# Fitting a minibinder to the helical face of FlgC

The surface this binder covered was a mostly helical face of FlgC, a rod protein of the bacterial flagellar basal body. One helical stretch offered charged and polar side chains among its leucines and ended in a short loop, while another displayed methionines, a tyrosine and other hydrophobic residues. Every structure and binding effect described here was computed, and none was measured.

Target sequence: MDFMTAIDIGASALKAERTHLNVISMNLANAKTTRTVDGGPYRRKEVIFKETEVQSPFSKAMNSALDQEVKGVRVESVQNDRRPLKQVYEPGHPDANEEGYVSYPDINVVEEMTNMLQAMRAYEANVSTITTSKSMYSKALEIGR

Starting binder, 63 residues: SDLREFLREAIAEDRANIRELRRQIRRLRRRGPSEDEQIFLARIALSFVIFSTAMLISLLRSL

Predicted structure:
Amino acid sequence: MDFMTAIDIGASALKAERTHLNVISMNLANAKTTRTVDGGPYRRKEVIFKETEVQSPFSKAMNSALDQEVKGVRVESVQNDRRPLKQVYEPGHPDANEEGYVSYPDINVVEEMTNMLQAMRAYEANVSTITTSKSMYSKALEIGR
Amino acid sequence: SDLREFLREAIAEDRANIRELRRQIRRLRRRGPSEDEQIFLARIALSFVIFSTAMLISLLRSL
Repeated sequence: MDFMTAIDIGASALKAERTHLNVISMNLANAKTTRTVDGGPYRRKEVIFKETEVQSPFSKAMNSALDQEVKGVRVESVQNDRRPLKQVYEPGHPDANEEGYVSYPDINVVEEMTNMLQAMRAYEANVSTITTSKSMYSKALEIGR
Repeated sequence: SDLREFLREAIAEDRANIRELRRQIRRLRRRGPSEDEQIFLARIALSFVIFSTAMLISLLRSL
């Protein structure tokens, strides 16, 4: 395994997972936000990921030797979730409409907490991969004096 | 050098998100005690982002 390729894949994934964690964090922080600065309720955000090809002289050589493709990942977009807002009857609520209904974001707190933990695990794995790859490279340089 | 640049950008994004989470917590506090559950959840989210930022800073310093 080329340590530079492992570092490149880990760095790409790390950036993507960090964006994902930040979006989940904002969804959780706004789970019951009925009014934003734009005047309407918060809309749940979702992250769309895309595979990317790792392009380097080492990745080209490795792809040829392994007869397979080494790929990275990136965030393609952050966009509003398509889920409709939840309507809740709360006529005393300051954001209630004329019929007494308040629009809440369609955010399930348990689901968001689970997603946050999963994103954190992926994040920690990417940091560990980079740290380990760098350590192995540094040790190889010491041996090779 | 590309890795250092990626880490610096990621840390900057985290710091911006930390600022936004702190602003949201302040907004929730102004709404009164009815928002206490939401403040608790936002503080948990903030703690995760702060922890992840610290890990990135540590990694950057090790390079």

In the starting model, the binder's first helix ran along target Ala11 to Asn30, with its Glu13 and Asp14 forming salt bridges to target Arg18. Its second helix reached from target Lys32 across Met116, Met120 and Tyr123 to Lys134. Each round began from the current lead, initially this design, and was compared with it.

## Round 1: E37M

The E37M variant was built from the starting design and was predicted to be neither a stronger nor a weaker binder. Glu37, on the binder's second helix, had formed a salt bridge with target Lys32, whereas methionine found no lasting partner. The bridge apparently contributed little, and the lead stayed unchanged.

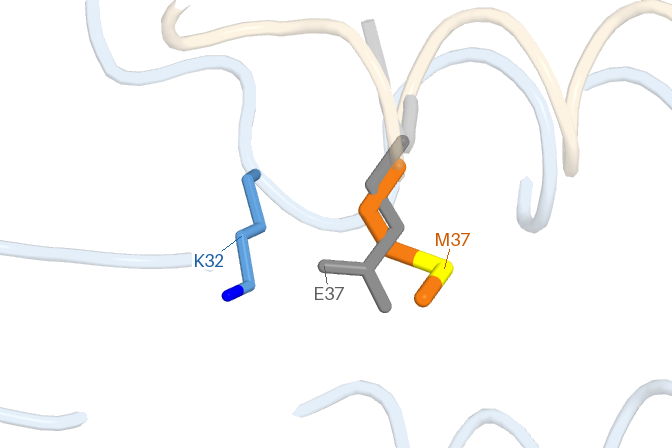
E37M beside target Lys32, with the old side chain in gray, the new one in orange and target residues in blue. Dashes in these pictures mark polar contacts in a single prediction; only those that persist from model to model count as bonds in the text.

## Round 2: L59M

The L59M variant bound about as well in the model. Near the end of the second helix, Leu59 had rested against target Ile130, and the flexible methionine reached Val127 too. Elsewhere, contacts with target Leu14 were both gained and lost. Either hydrophobic side chain seemed to suit the patch, and leucine stayed.

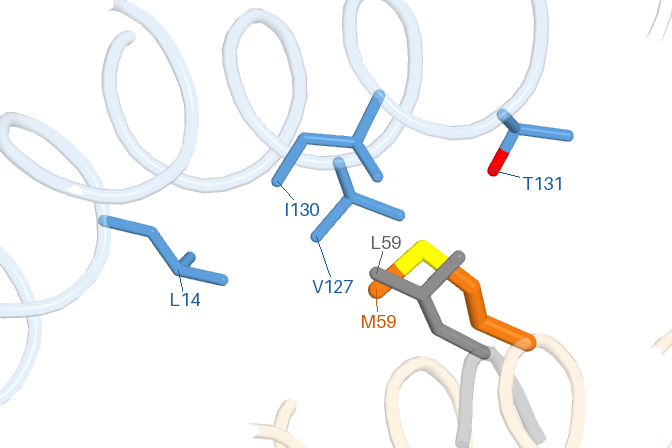
L59M with target Leu14, Val127, Ile130 and Thr131.

## Round 3: L7R

After L7R, the predicted affinity was far lower. Leu7, on the binder's first helix, had only grazed target Leu14, and the variant could not be placed reliably on FlgC. So faint a contact hardly explained the loss. A charge here may have disturbed a hydrophobic pocket or the binder's own fold, and the replacement was dropped.

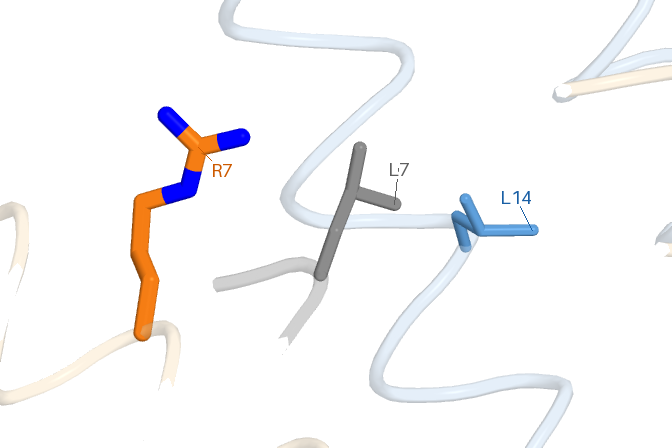
L7R laid onto the earlier design's pose, beside target Leu14.

## Round 4: L56Y

With L56Y, modelled binding held steady. Leu56, on the second helix, had sat against target Leu14 and Tyr123. Tyrosine kept both, and also leaned on and hydrogen-bonded to target Arg18. However, binder Ala42, Phe48 and Ser52 each lost some packing, which may have cancelled the benefit. The lead kept its leucine.

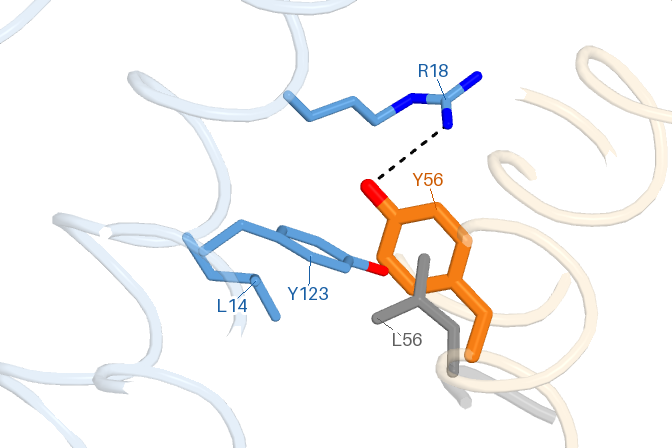
L56Y among target Leu14, Arg18 and Tyr123.

## Round 5: E9R+L28K+A42L+L59N

Adding E9R+L28K+A42L+L59N was expected to weaken binding, and the set was not kept. Binder Glu9 and Leu28, on the first helix, had no steady target partners, while Ala42 and Leu59, on the second, had met target Ala29 and Ile130. The variant's placement was uncertain. Crowding at position 42 or a polar amide at 59 could have hurt, but no replacement was isolated.

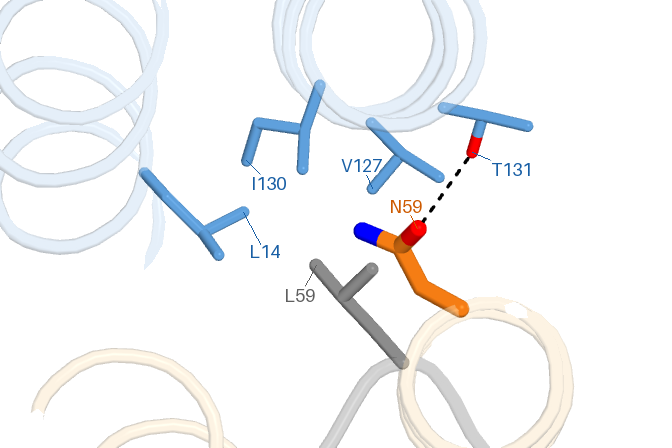
L59N with target Leu14, Val127, Ile130 and Thr131.

## Round 6: F48W

Built from the current lead, the F48W variant came out neither stronger nor weaker in the prediction. Phe48, midway along the second helix, had nestled against target Met116, Leu117 and Met120, and tryptophan met the same residues. This hydrophobic patch seemed to accept a larger ring without rewarding it, so phenylalanine remained.

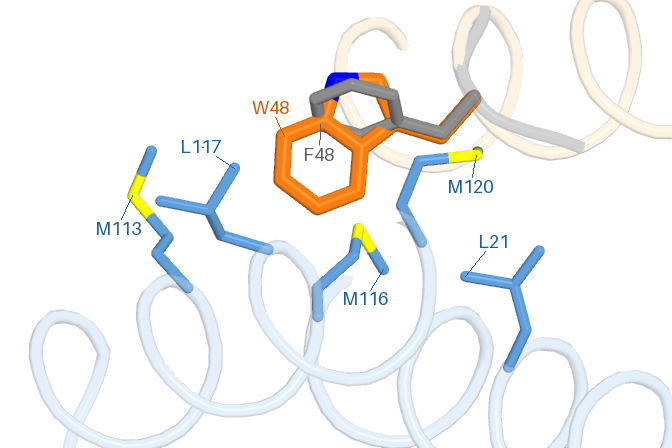
F48W with target Leu21, Met113, Met116, Leu117 and Met120.

## Round 7: D14Y+L21Y+Q24T+F48D

The D14Y+L21Y+Q24T+F48D variant was predicted to bind far worse and was discarded. On the binder's first helix, Asp14 had engaged target Arg18 and Asn22, Leu21 had touched Met26, and Gln24 had hydrogen-bonded to Asn30. No trustworthy complex emerged. Losing the Asp14 salt bridge and putting an acid on Phe48's hydrophobic patch were both plausible causes, though their effects could not be separated.

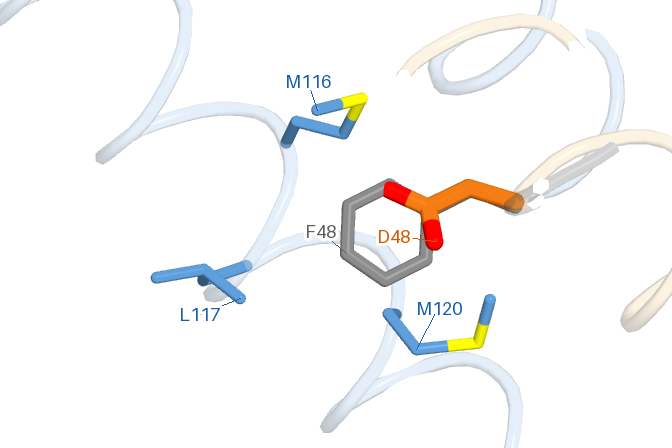
F48D laid onto the earlier design's pose, with target Met116, Leu117 and Met120.

## Round 8: I44M

After I44M, the computed affinity was about the same. Ile44, on the second helix, had just brushed target Met113, and the longer methionine settled against it. Meanwhile, target Leu14 gained contact with binder Phe6 and lost it with Leu56. The closer fit brought no evident advantage and was not carried forward.

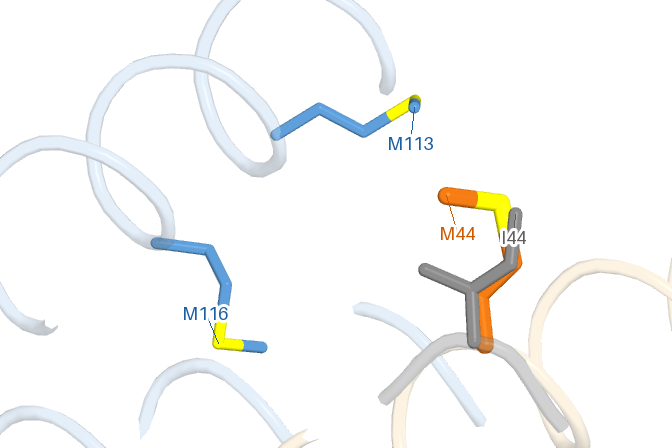
I44M near target Met113 and Met116.

## Round 9: E37L

Trying E37L left binding level, according to the model. Like methionine before it, leucine gave up the salt bridge to target Lys32 and made no steady contact of its own. This strengthened the inference that the bridge was dispensable. The lead did not change.

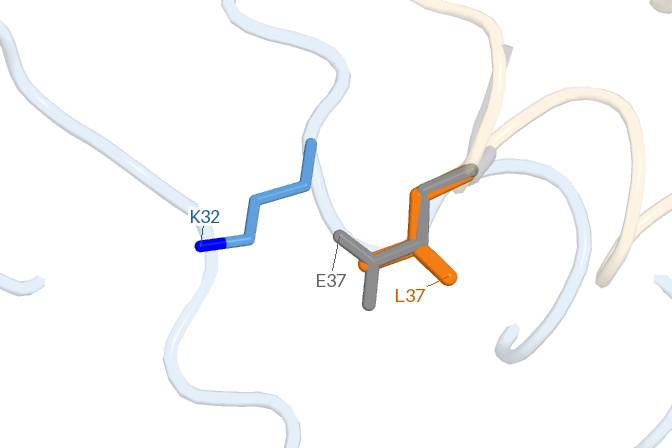
E37L beside target Lys32.

## Round 10: Q24K

Adding Q24K was expected to tighten binding, and the variant became the current lead. Gln24, late in the binder's first helix, had hydrogen-bonded to target Asn30, and lysine did likewise, so the local contact did not explain the gain.

Elsewhere, binder Ile44 gained packing with target Leu28, Phe51 with Glu124, and Leu59 with Val127, while the bridge from Glu37 to Lys32 disappeared. The longer side chain may have let the binder settle a little differently.

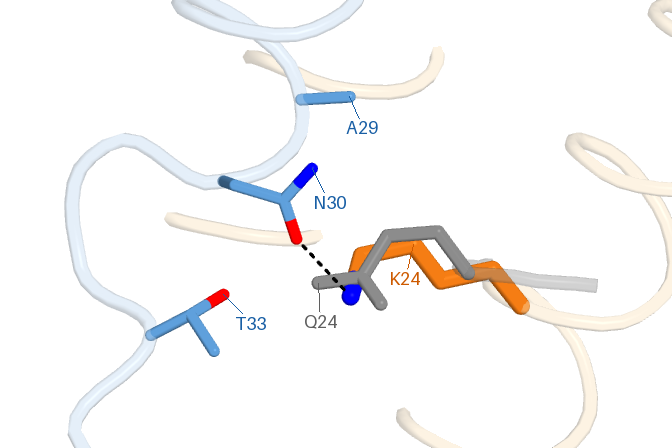
Q24K with target Ala29, Asn30 and Thr33.

## Round 11: A16R

The A16R variant, built from the new lead, was modelled as neither stronger nor weaker. Neither alanine nor arginine at this first-helix position made steady contact with FlgC, suggesting that it faced away from the interface. Binder Glu37 regained its bridge to target Lys32 without apparent benefit, and alanine stayed.

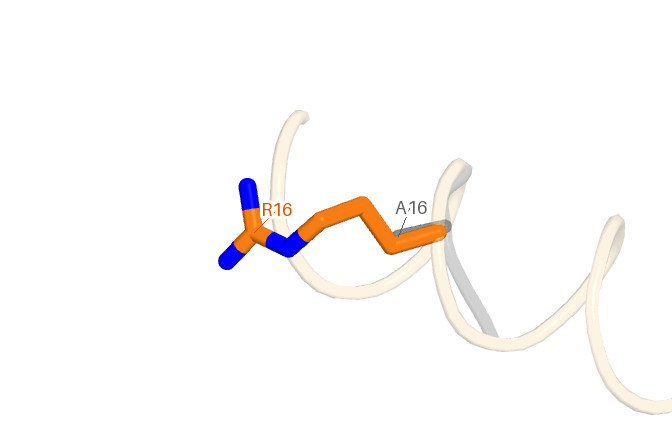
A16R, with no target residue close enough to be drawn.

## Round 12: A10I

The A10I variant bound worse in the prediction and was set aside. In the current lead, Ala10 on the first helix lay against target Arg18 and hydrogen-bonded to it through the backbone. Isoleucine kept the packing but lost that bond, and binder Phe51 lost touch with target Glu124. Although other contacts appeared, the branched side chain probably hindered a close approach to Arg18.

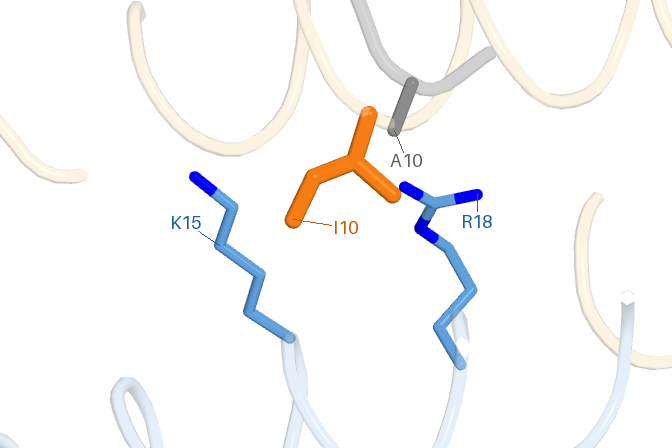
A10I beside target Lys15 and Arg18.

## Round 13: F6W

After F6W, the predicted affinity was higher, and this variant took over as the current lead. Phe6, early in the first helix, had leaned on target Lys15, whereas tryptophan spanned Leu14, Lys15 and Arg18. Its broad ring likely suited both the leucine and the long stems of the basic residues. Binder Ser52 also gained a hydrogen bond to target Tyr123, although Ile44 slipped off target Leu28.

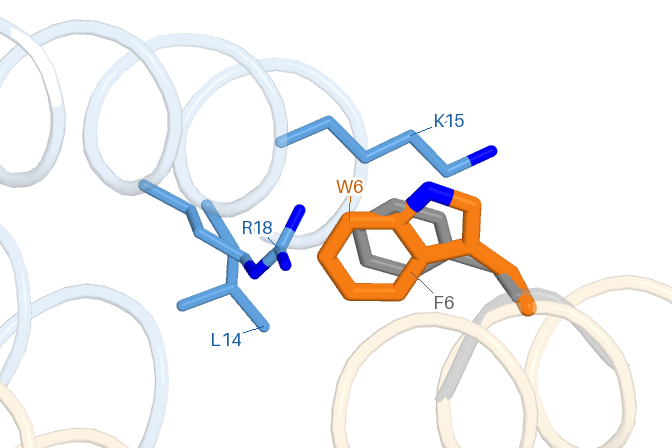
F6W against target Leu14, Lys15 and Arg18.

## Round 14: D14W+L21Y+A45Y+M55I

With D14W+L21Y+A45Y+M55I, modelled binding dropped sharply, and the set was rejected. Binder Asp14 had paired with target Arg18, Leu21 had skimmed Ala29, Ala45 had sat against Ser25, and Met55 had covered Tyr123, Glu124 and Val127. The variant had no dependable position on FlgC. Again an aromatic residue had displaced Asp14, but a bulky tyrosine in Ala45's place was another suspect.

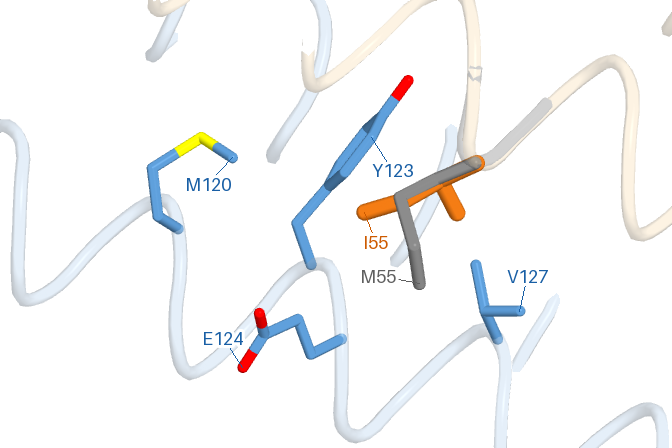
M55I laid onto the earlier design's pose, with target Met120, Tyr123, Glu124 and Val127.

## Round 15: W6R+E37K+Q38L+L63W

Adding W6R+E37K+Q38L+L63W was expected to make binding far weaker, so the lead stood. The set removed the binder's Trp6 ring and its Gln38, which had hydrogen-bonded to the backbone of target Leu28, Ala29 and Lys32. Binder Glu37 had been only loosely near Lys32, and terminal Leu63 had touched Lys134.

No reliable complex was obtained. Leucine cannot make those side-chain hydrogen bonds, and the new positive charges may have repelled nearby basic target residues, but the blame could not be assigned.

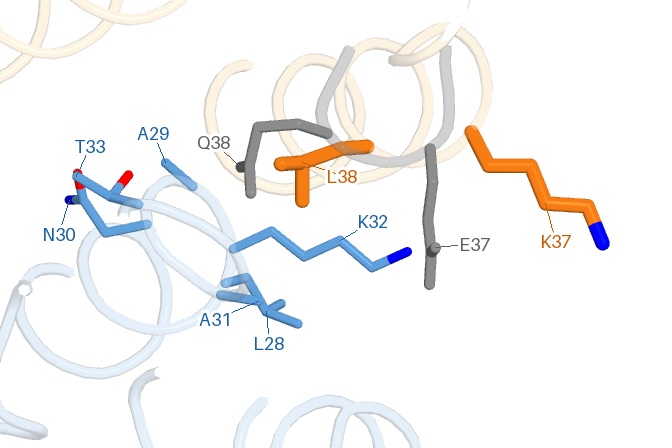
Q38L and E37K beside target Leu28 through Thr33.

## Round 16: L21Y+F51R+S52G+M55L

The L21Y+F51R+S52G+M55L variant was built from the current lead, was predicted to be the stronger binder, and replaced it. Where binder Leu21 had skimmed target Ala29, tyrosine lay against Ser25 and Ala29 and hydrogen-bonded to the backbone of Ser25 and Met26. On the second helix, Arg51 kept phenylalanine's contact with target Met120 and turned the contact with Glu124 into a salt bridge.

Gly52 gave up serine's hydrogen bond to target Tyr123, and Leu55 held Tyr123 and Glu124 but not Val127. The new polar interactions may have outweighed these losses, though no single replacement could be credited. L21Y had also appeared in two sets with large predicted losses, so it was evidently tolerable in other company.

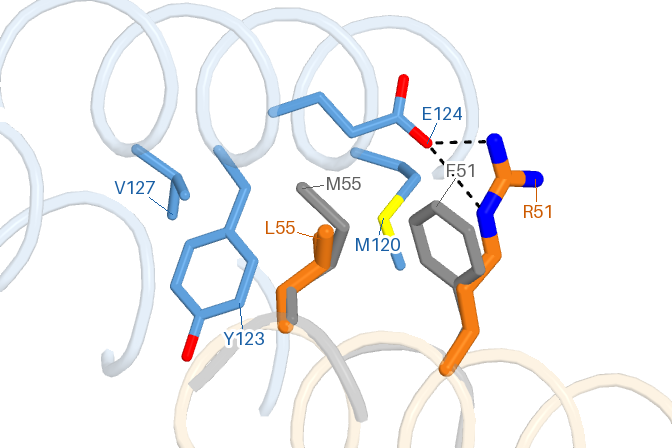
M55L and F51R with target Met120, Tyr123, Glu124 and Val127.

## The resulting design

The best design overall carried F6W+L21Y+Q24K+F51R+S52G+M55L. It was predicted to bind far better than the start, and its interface was modelled with confidence.

Final binder: SDLREWLREAIAEDRANIREYRRKIRRLRRRGPSEDEQIFLARIALSFVIRGTALLISLLRSL

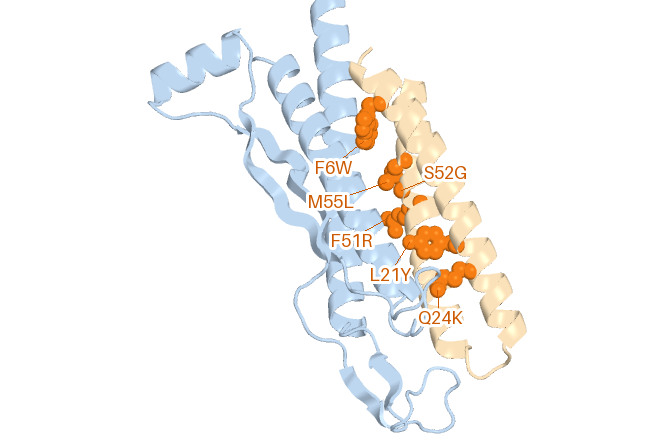
The final complex, with the target in pale blue, the binder in pale orange and the side chains that differ from the start as orange spheres.

## What FlgC wants from a binder

Around target Leu14, Lys15 and Arg18, the predictions favored a broad aromatic ring at binder position 6 and a small residue at 10, with acids at 13 and 14 retained opposite Arg18. Near the target's loop they favored lysine at 24, which in the final model hydrogen-bonded to Asn30 and Thr33, while binder Gln38 held the target backbone.

Along the second helix, the favored design kept an aromatic residue at 48 against target Met116, Leu117 and Met120, and hydrophobic residues at 41, 44, 56 and 59. Tyrosine at 21, arginine at 51 opposite target Glu124, glycine at 52 and leucine at 55 were supported only as a group. The tested changes at binder positions 16 and 37, made singly, mattered little.

The predictions argued most directly against arginine at binder position 7 and isoleucine at 10. With less certainty, because these changes came in sets, they discouraged aromatics at 14, bulk at 42 or 45, arginine at 6, polar residues at 48 or 59, and the loss of Gln38's hydrogen bonds.